Biochemist: The target is the chemotaxis protein CheW from Lachnospiraceae, with this sequence: MEDIKPIIFKLNNEEYGIDISLVNAIEPAQHTVRIPNAPNHIKGIINLRGEIIPVFSLRSKFNLPEAQEDNIERKIIVTNIKKMPIALEVDMVSEIQSIDKMNITDVPPIVKSYDTLYIKSIAKVDSNIVIILNTEKLMSDEEQDNIAVFMENQ

The starting design is a 65-residue minibinder: MIEEIKKLLKKAPKNSPAIAFIIAYVIAKEQGFEITDEQFKYYASNEENLYEFFREVYKFIEEKQ

The two are predicted to dock like this:
């Protein structure tokens, strides 16, 4: 198991991490254009410097309560999933930390069920738990196909 | 130490049962809590069984004190 260097962010007071090598940009949250009949977990689209990017709701995917509408510290983490740029809306970005492999526990295969493939590992940082995401597993193959078709029509 | 484990369990996602289950399972397994694949499937099958899992993990942790 190797050390990791995630960008750490918050959703509903819990900490999550995405390897910094997978992050293209971190931007302040901006007005999302809502579109009828958007695929599951797609909040809408944004225009980021001329590029139209779908906004994927991690809160929806993780079955978390909706964010307060007037927050404040929300950010967009832009990443690529199978070569498609995706904006992940988060409550707050904390910082980037290197985490020793001794503080990282991989999720055992039996735990990687149909609803949790997106969890790569659990890290301990100080007295907190950080859920390290596998971004390539955030979307099922069906979800990715639906989003790709959706984006072709935008 | 048990108190450290209790702190970790409190930081699991409150409204995401699947994530909470995985965190509790990983932490409990690190402390020597063992379940079979069949038990895992049972506990993961619905929220009532997940709640039962949390009680068993908590009981196990308390017994180690």
């Amino acid at each position: 198991m190797e050390d990791i260097k995630p960008i750490i962010f918050k959703l509903n007071n819990e900490e999550y991490g995405i390897d910094i090598s997978l992050v293209n940009a971190i931007e302040p949250a901006q007005h999302t254009v809502r579109i009828p009949n958007a695929p599951n977990h797609i909040k809408g689209i944004i225009n980021l410097r001329g590029e139209i990017i779908p906004v994927f709701s991690l809160r929806s995917k993780f079955n978390l309560p909706e964010a307060q509408e007037d927050n404040i510290e929300r950010k967009i983490i832009v990443t690529n999933i199978k070569k498609m740029p995706i904006a992940l809306e988060v409550d707050m970005v904390s910082e980037i930390q290197s985490i020793d492999k001794m503080n990282i526990t991989d999720v055992p295969p039996i735990v990687k069920s149909y609803d949790t493939l997106y969890i790569k590992s659990i890290a301990k940082v100080d007295s907190n738990i950080v859920i390290i995401l596998n971004t390539e597993k955030l979307m099922s193959d069906e979800e990715q196909d639906n989003i790709a078709v959706f984006m072709e029509n935008q | 130490m048990i108190e450290e484990i209790k702190k970790l369990l409190k930081k699991a996602p409150k409204n995401s049962p699947a994530i909470a289950f995985i965190i509790a399972y990983v932490i409990a397994k690190e402390q020597g809590f063992e379940i079979t694949d069949e038990q895992f499937k049972y506990y993961a099958s619905n929220e009532e069984n997940l709640y039962e899992f949390f009680r068993e993990v908590y009981k196990f942790i308390e017994e180690k004190q």

What is the site like?

Structural biologist: It includes the target's strand residues Glu14, Thr105, Ile122, Lys124 and Ile129, helical Phe62, and loops carrying Pro108, Ile110, Val111, Thr116 and Ile119. All structures here are computed, so every binding effect is a prediction rather than a measurement.

Biochemist: Call the best design so far the template. With the binder mutations Lys14 to Arg in helix 1 and Asp37 to Tyr in helix 3, is binding more or less avid?

Structural biologist: Less avid, by prediction. Neither this candidate nor the starting design adopts a reliable pose, so contacts cannot explain it.

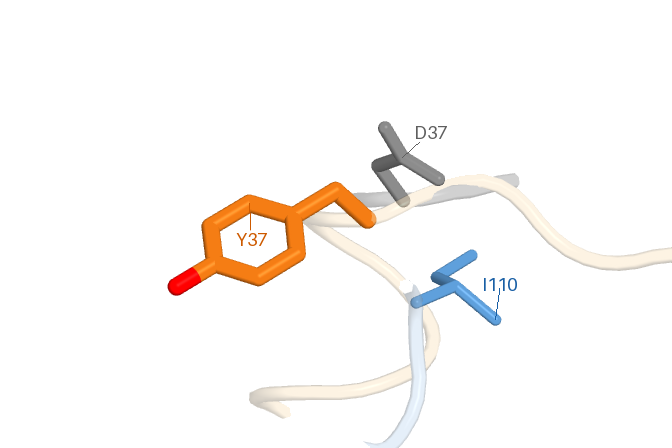
Asp37 to Tyr beside target Ile110, with the old side chain gray, the new one orange and target residues blue. In every panel, a dashed line is a polar contact in that particular model; the description keeps to bonds found in a majority of the models.

Biochemist: Do Lys11 to His in helix 1 and Glu30 to Gly in helix 2 disrupt association?

Structural biologist: Yes, association is predicted to suffer. Glycine can destabilize a helix, but the pose remains too uncertain to assign a cause.

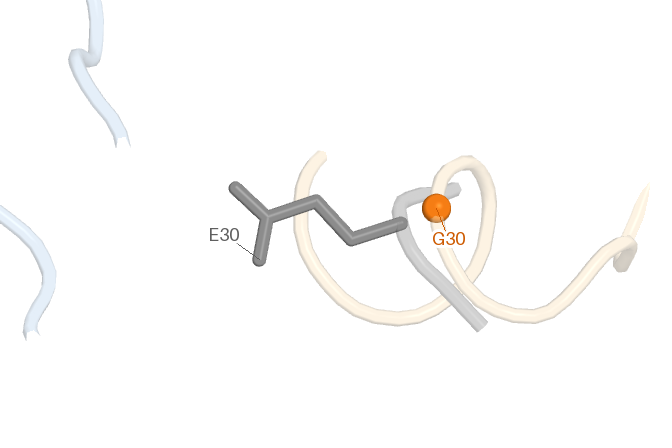
Glu30 to Gly, with the old binder laid onto the new pose and no target residue close enough to draw.

Biochemist: Does a candidate with Ile19 to Leu and Glu30 to Gln, both in helix 2, bind less well?

Structural biologist: Yes, less well in the model. Again there is no trustworthy pose to interpret, and the starting design remains the template.

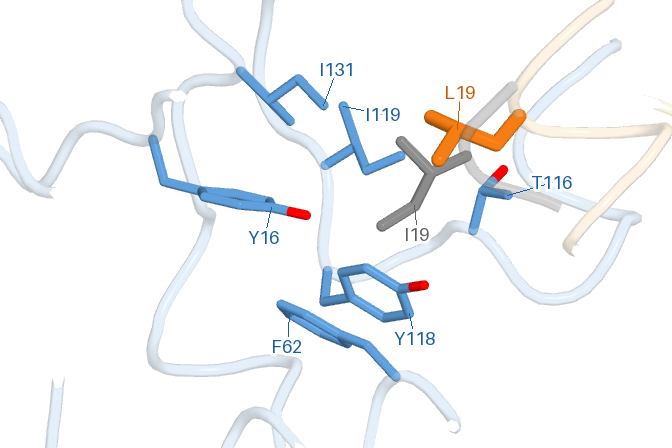
Ile19 to Leu near target Phe62, Tyr118, Ile119 and Ile131.

Biochemist: Would binding be better or worse after Phe40 to Thr, in helix 3?

Structural biologist: Better, the prediction says. A defined pose emerges, with Thr40 against the target's Ile110. Perhaps the small branched side chain fits beside that loop where a ring is too bulky. This becomes the template.

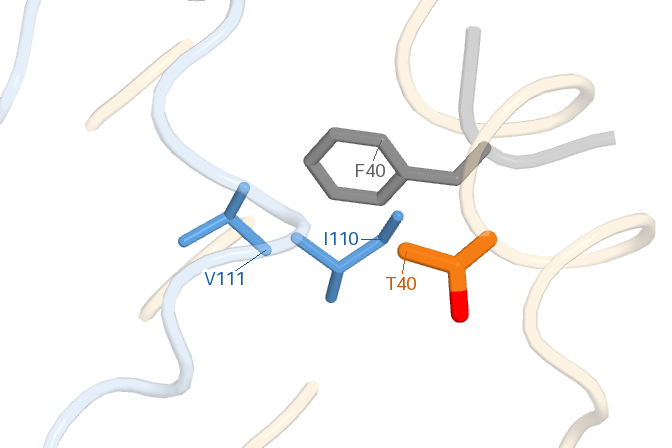
Phe40 to Thr beside target Ile110 and Val111.

Biochemist: Is it a worse binder after Glu4 to Leu in helix 1 and Ala18 to Leu in helix 2?

Structural biologist: No, it is expected to bind better, and both mutations stay. Glu4 only grazed the target's Asp126 and Ser127, whereas Leu4 rests on Ile129. Leu18 turns a marginal contact with target Thr116 into real packing. The binder's Met1 also reaches target Lys124 and Ile129, though its Ile22 and Ile23 lose some packing. Added nonpolar contact plausibly helps, but I cannot credit either leucine alone.

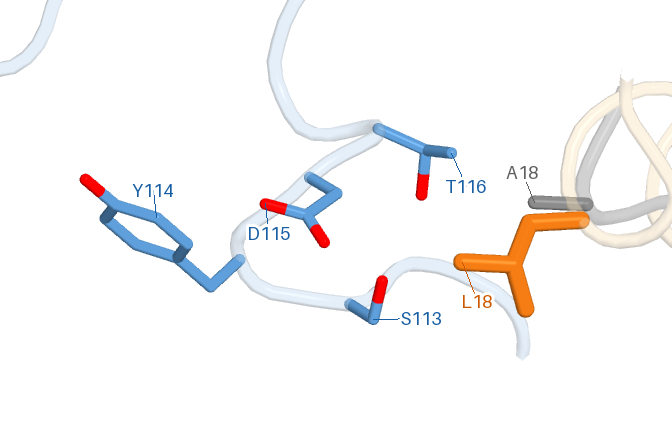
Ala18 to Leu near target Tyr114, Asp115 and Thr116.

Biochemist: Does Ile27 to Leu, in helix 2, make a stronger or a weaker binder?

Structural biologist: A stronger one, as modelled, so we keep it. Both side chains touch the target's Ile129. Binder Leu4 gains target Ser127, while binder Met1 leaves Ile129. These shifts offer no clear explanation, though leucine generally suits helices better.

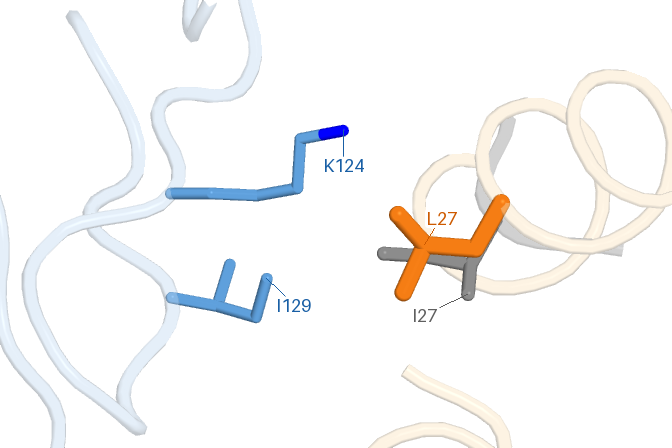
Ile27 to Leu beside target Lys124 and Ile129.

Biochemist: With Lys11 to Arg and, in helix 2, Lys29 to Tyr, is binding more or less avid than the template's?

Structural biologist: Far less avid, by prediction. Neither lysine had a lasting target contact, yet the pose becomes unreliable. The contacts don't tell us why.

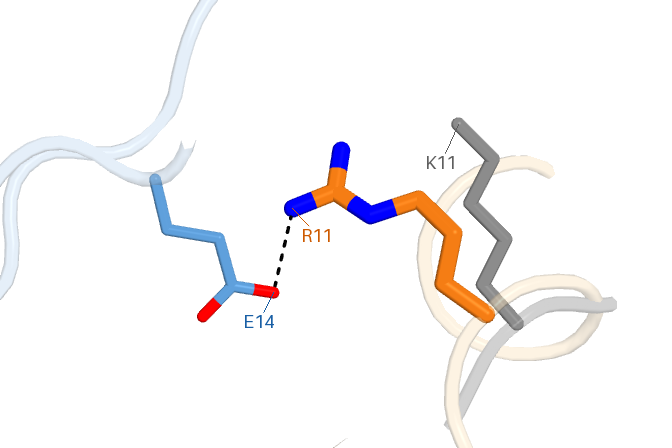
Lys11 to Arg near target Glu14.

Biochemist: Do Asp37 to Glu and Thr40 to Phe disrupt association?

Structural biologist: Yes, the predicted disruption is severe. Asp37 and Thr40 both lay against the target's Ile110, and now there is no dependable pose. That fits the earlier suggestion that phenylalanine is too large here, although Glu37 may contribute.

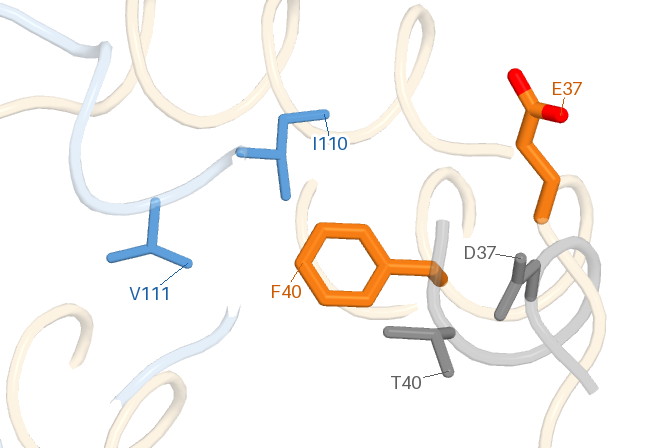
Thr40 to Phe and Asp37 to Glu near target Ile110 and Val111.

Biochemist: Does the candidate with Met1 to Asp at the N-terminus and Tyr58 to Asp in helix 4 bind less well?

Structural biologist: No, it should bind better, according to the model, and it becomes the template. Met1 leaned on the target's Lys124, which Asp1 only brushes, and position 58 has no persistent contact either way. An acid near that lysine may be favorable, but the contacts don't account for the gain.

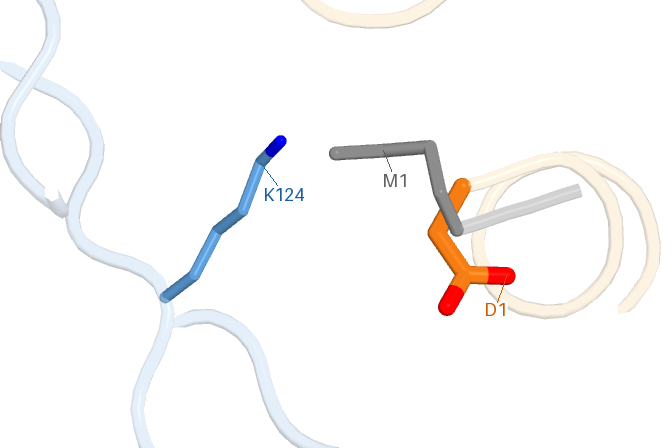
Met1 to Asp beside target Lys124.

Biochemist: On this template, would Lys11 to Arg with Lys29 to Tyr bind better or worse?

Structural biologist: Worse, the prediction suggests. Lys11 skimmed the target's Asn13 and Glu14, and Arg11 now forms a salt bridge with Glu14. But Tyr29 finds no stable partner, and binder Tyr25 loses target Pro108. A new salt bridge doesn't guarantee a net gain.

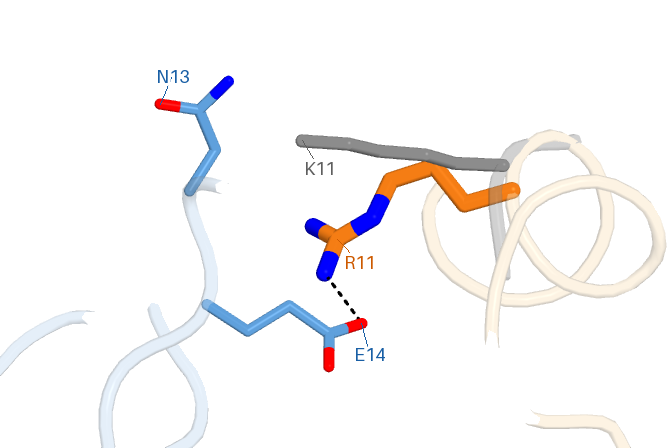
Lys11 to Arg near target Asn13 and Glu14.

Biochemist: Is it a worse binder after Leu4 to Asn and Glu30 to Asp?

Structural biologist: Yes, it is computed to bind worse. Polar Asn4 gives up leucine's packing on the target's Ile129. Asp30 keeps the salt bridge to target Lys124 but loses the hydrogen bond to Thr105, presumably for lack of reach. Either loss could outweigh the contacts gained by binder Leu8 and Lys11.

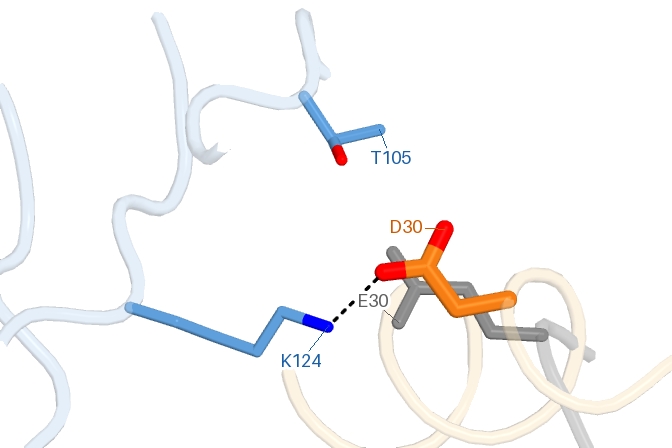
Glu30 to Asp beside target Thr105 and Lys124.

Biochemist: Do Ile19 to Asp and Tyr25 to Leu, both in helix 2, give a stronger or a weaker binder?

Structural biologist: A much weaker one, as modelled. Ile19 nestled against the target's Phe62 and Ile119. Asp19 keeps Ile119 and hydrogen-bonds to target Tyr118, but loses Phe62 and puts a charge in greasy surroundings, which is probably costly. Tyr25 covered target Pro108 and Val111, whereas Leu25 scarcely reaches Pro108. Binder Phe21 also loses Val111.

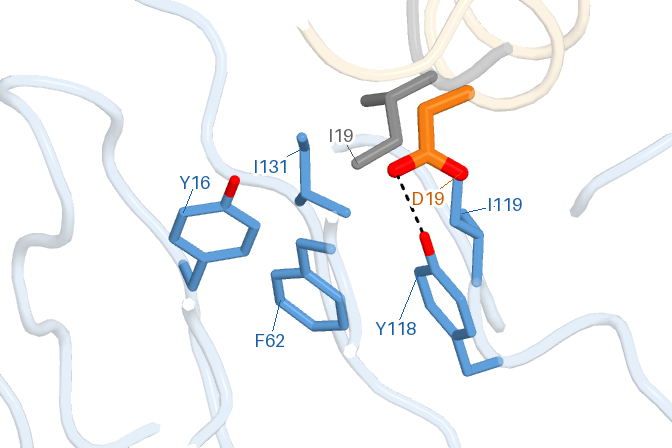
Ile19 to Asp near target Phe62, Tyr118 and Ile119.

Biochemist: With Lys29 to Tyr alone, is binding more or less avid?

Structural biologist: Less avid, by prediction. Unlike the lysine, Tyr29 settles on the target's Pro108, and binder Leu8 gains contacts too, but binder Thr40 loses target Ile110. The ring may shift how the binder sits. It could also be the liability in both earlier pairings with Arg11.

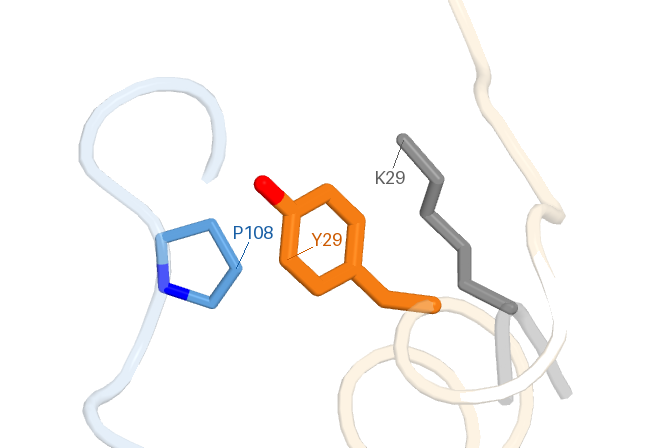
Lys29 to Tyr beside target Pro108.

Biochemist: Do Lys11 to Arg and, in helix 2, Ala20 to Met disrupt association?

Structural biologist: No, association is predicted to improve, and both are carried forward. Arg11 again replaces a glancing contact with a salt bridge to the target's Glu14. Met20 reaches that same glutamate, where alanine made no regular contact. The binder's Lys14 backbone and Asn15 also gain hydrogen bonds to target Asn12. Long side chains seem to suit this edge, though their separate shares are unknown.

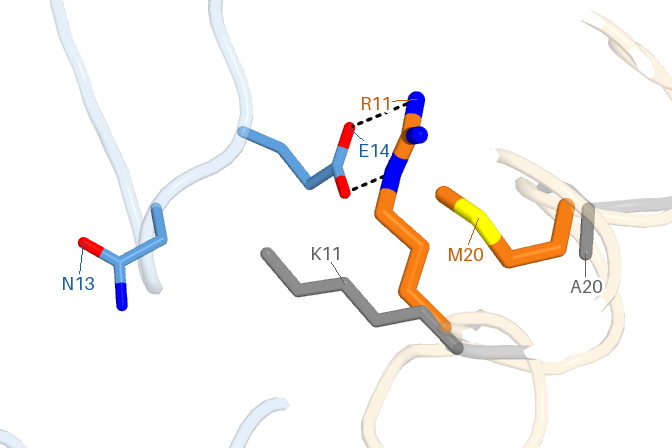
Lys11 to Arg and Ala20 to Met near target Asn13 and Glu14.

Biochemist: Does a candidate with Arg11 to Asn and Ile19 to Leu bind less well?

Structural biologist: Yes, far less well in the model. Short, neutral Asn11 loses the salt bridge to target Glu14, and the hydrogen bonds to target Asn12 go too. Leu19 keeps the target's Ile119 but trades Phe62 for Ile131. Either mutation could be responsible.

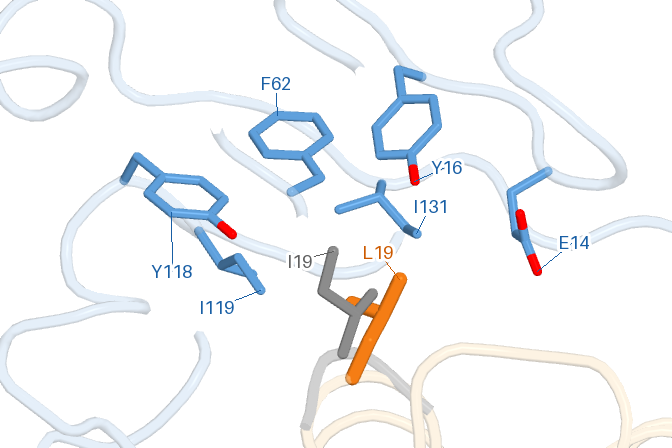
Ile19 to Leu near target Phe62, Ile119 and Ile131.

Biochemist: Would binding be better or worse after Ile23 to Ala and Val26 to Thr, both in helix 2?

Structural biologist: Better, the prediction says, so both stay. Ile23 touched the target's Ile122, Ile129 and Ile131, while Ala23 retains only Ile122. Thr26 keeps valine's contacts with target Thr105 and Ile122 and adds Pro108. Binder Leu27 moves from target Ile129 to Ile122, Leu8 gains Ile129, and Tyr25 gains Ile110, though binder Asn15 leaves target Glu14. Less bulk may let the helix seat differently, but neither mutation is isolated.

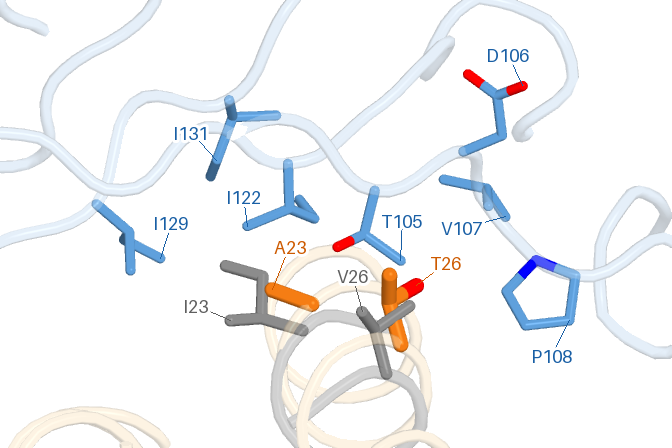
Val26 to Thr and Ile23 to Ala near target Thr105, Pro108, Ile122, Ile129 and Ile131.

Biochemist: Which design is best overall?

Structural biologist: That candidate. It has a confidently modelled interface and is predicted to bind far better than the starting design. Its sequence is: DIELIKKLLKRAPKNSPLIMFIAAYTLAKEQGFEITDEQTKYYASNEENLYEFFREVDKFIEEKQ

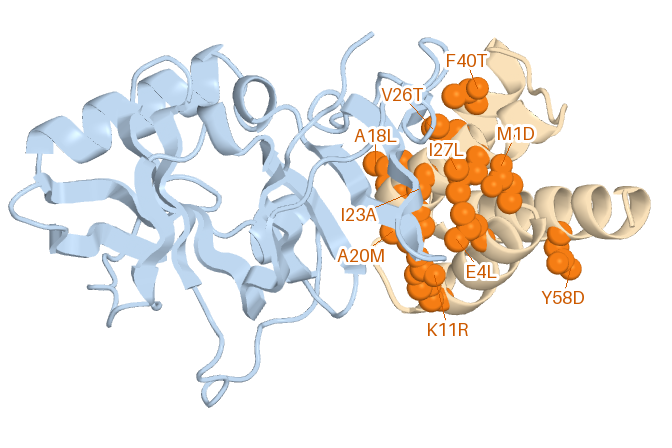
The final complex, with the target pale blue, the binder pale orange and side chains that differ from the start as orange spheres.

Biochemist: So what does this target want from a binder?

Structural biologist: The predictions favor a largely nonpolar face on helix 2. The binder's Leu18, Ile19, Phe21, Ile22 and Tyr25 cover the target's Phe62 and its loop from Pro108 to Ile119. Smaller Ala23 and Thr26 join Leu27 against target Ile122, and Leu4 and Leu8 from helix 1 cover target Ile129. Compact Asp37 and Thr40 sit against target Ile110 and Val111, respectively.

Around that face they favor complementary charges. Binder Arg11, supported by Met20, meets target Glu14. Binder Asp1 and Glu30 both form salt bridges with target Lys124 in the final model, and Glu30 is long enough to hydrogen-bond to target Thr105 as well.

The clearest things they disfavor are phenylalanine at binder position 40 and tyrosine at 29. Paired mutations also argue, less directly, against a polar residue at 4, shorter side chains at 11 or 30, and replacing Ile19 or Tyr25.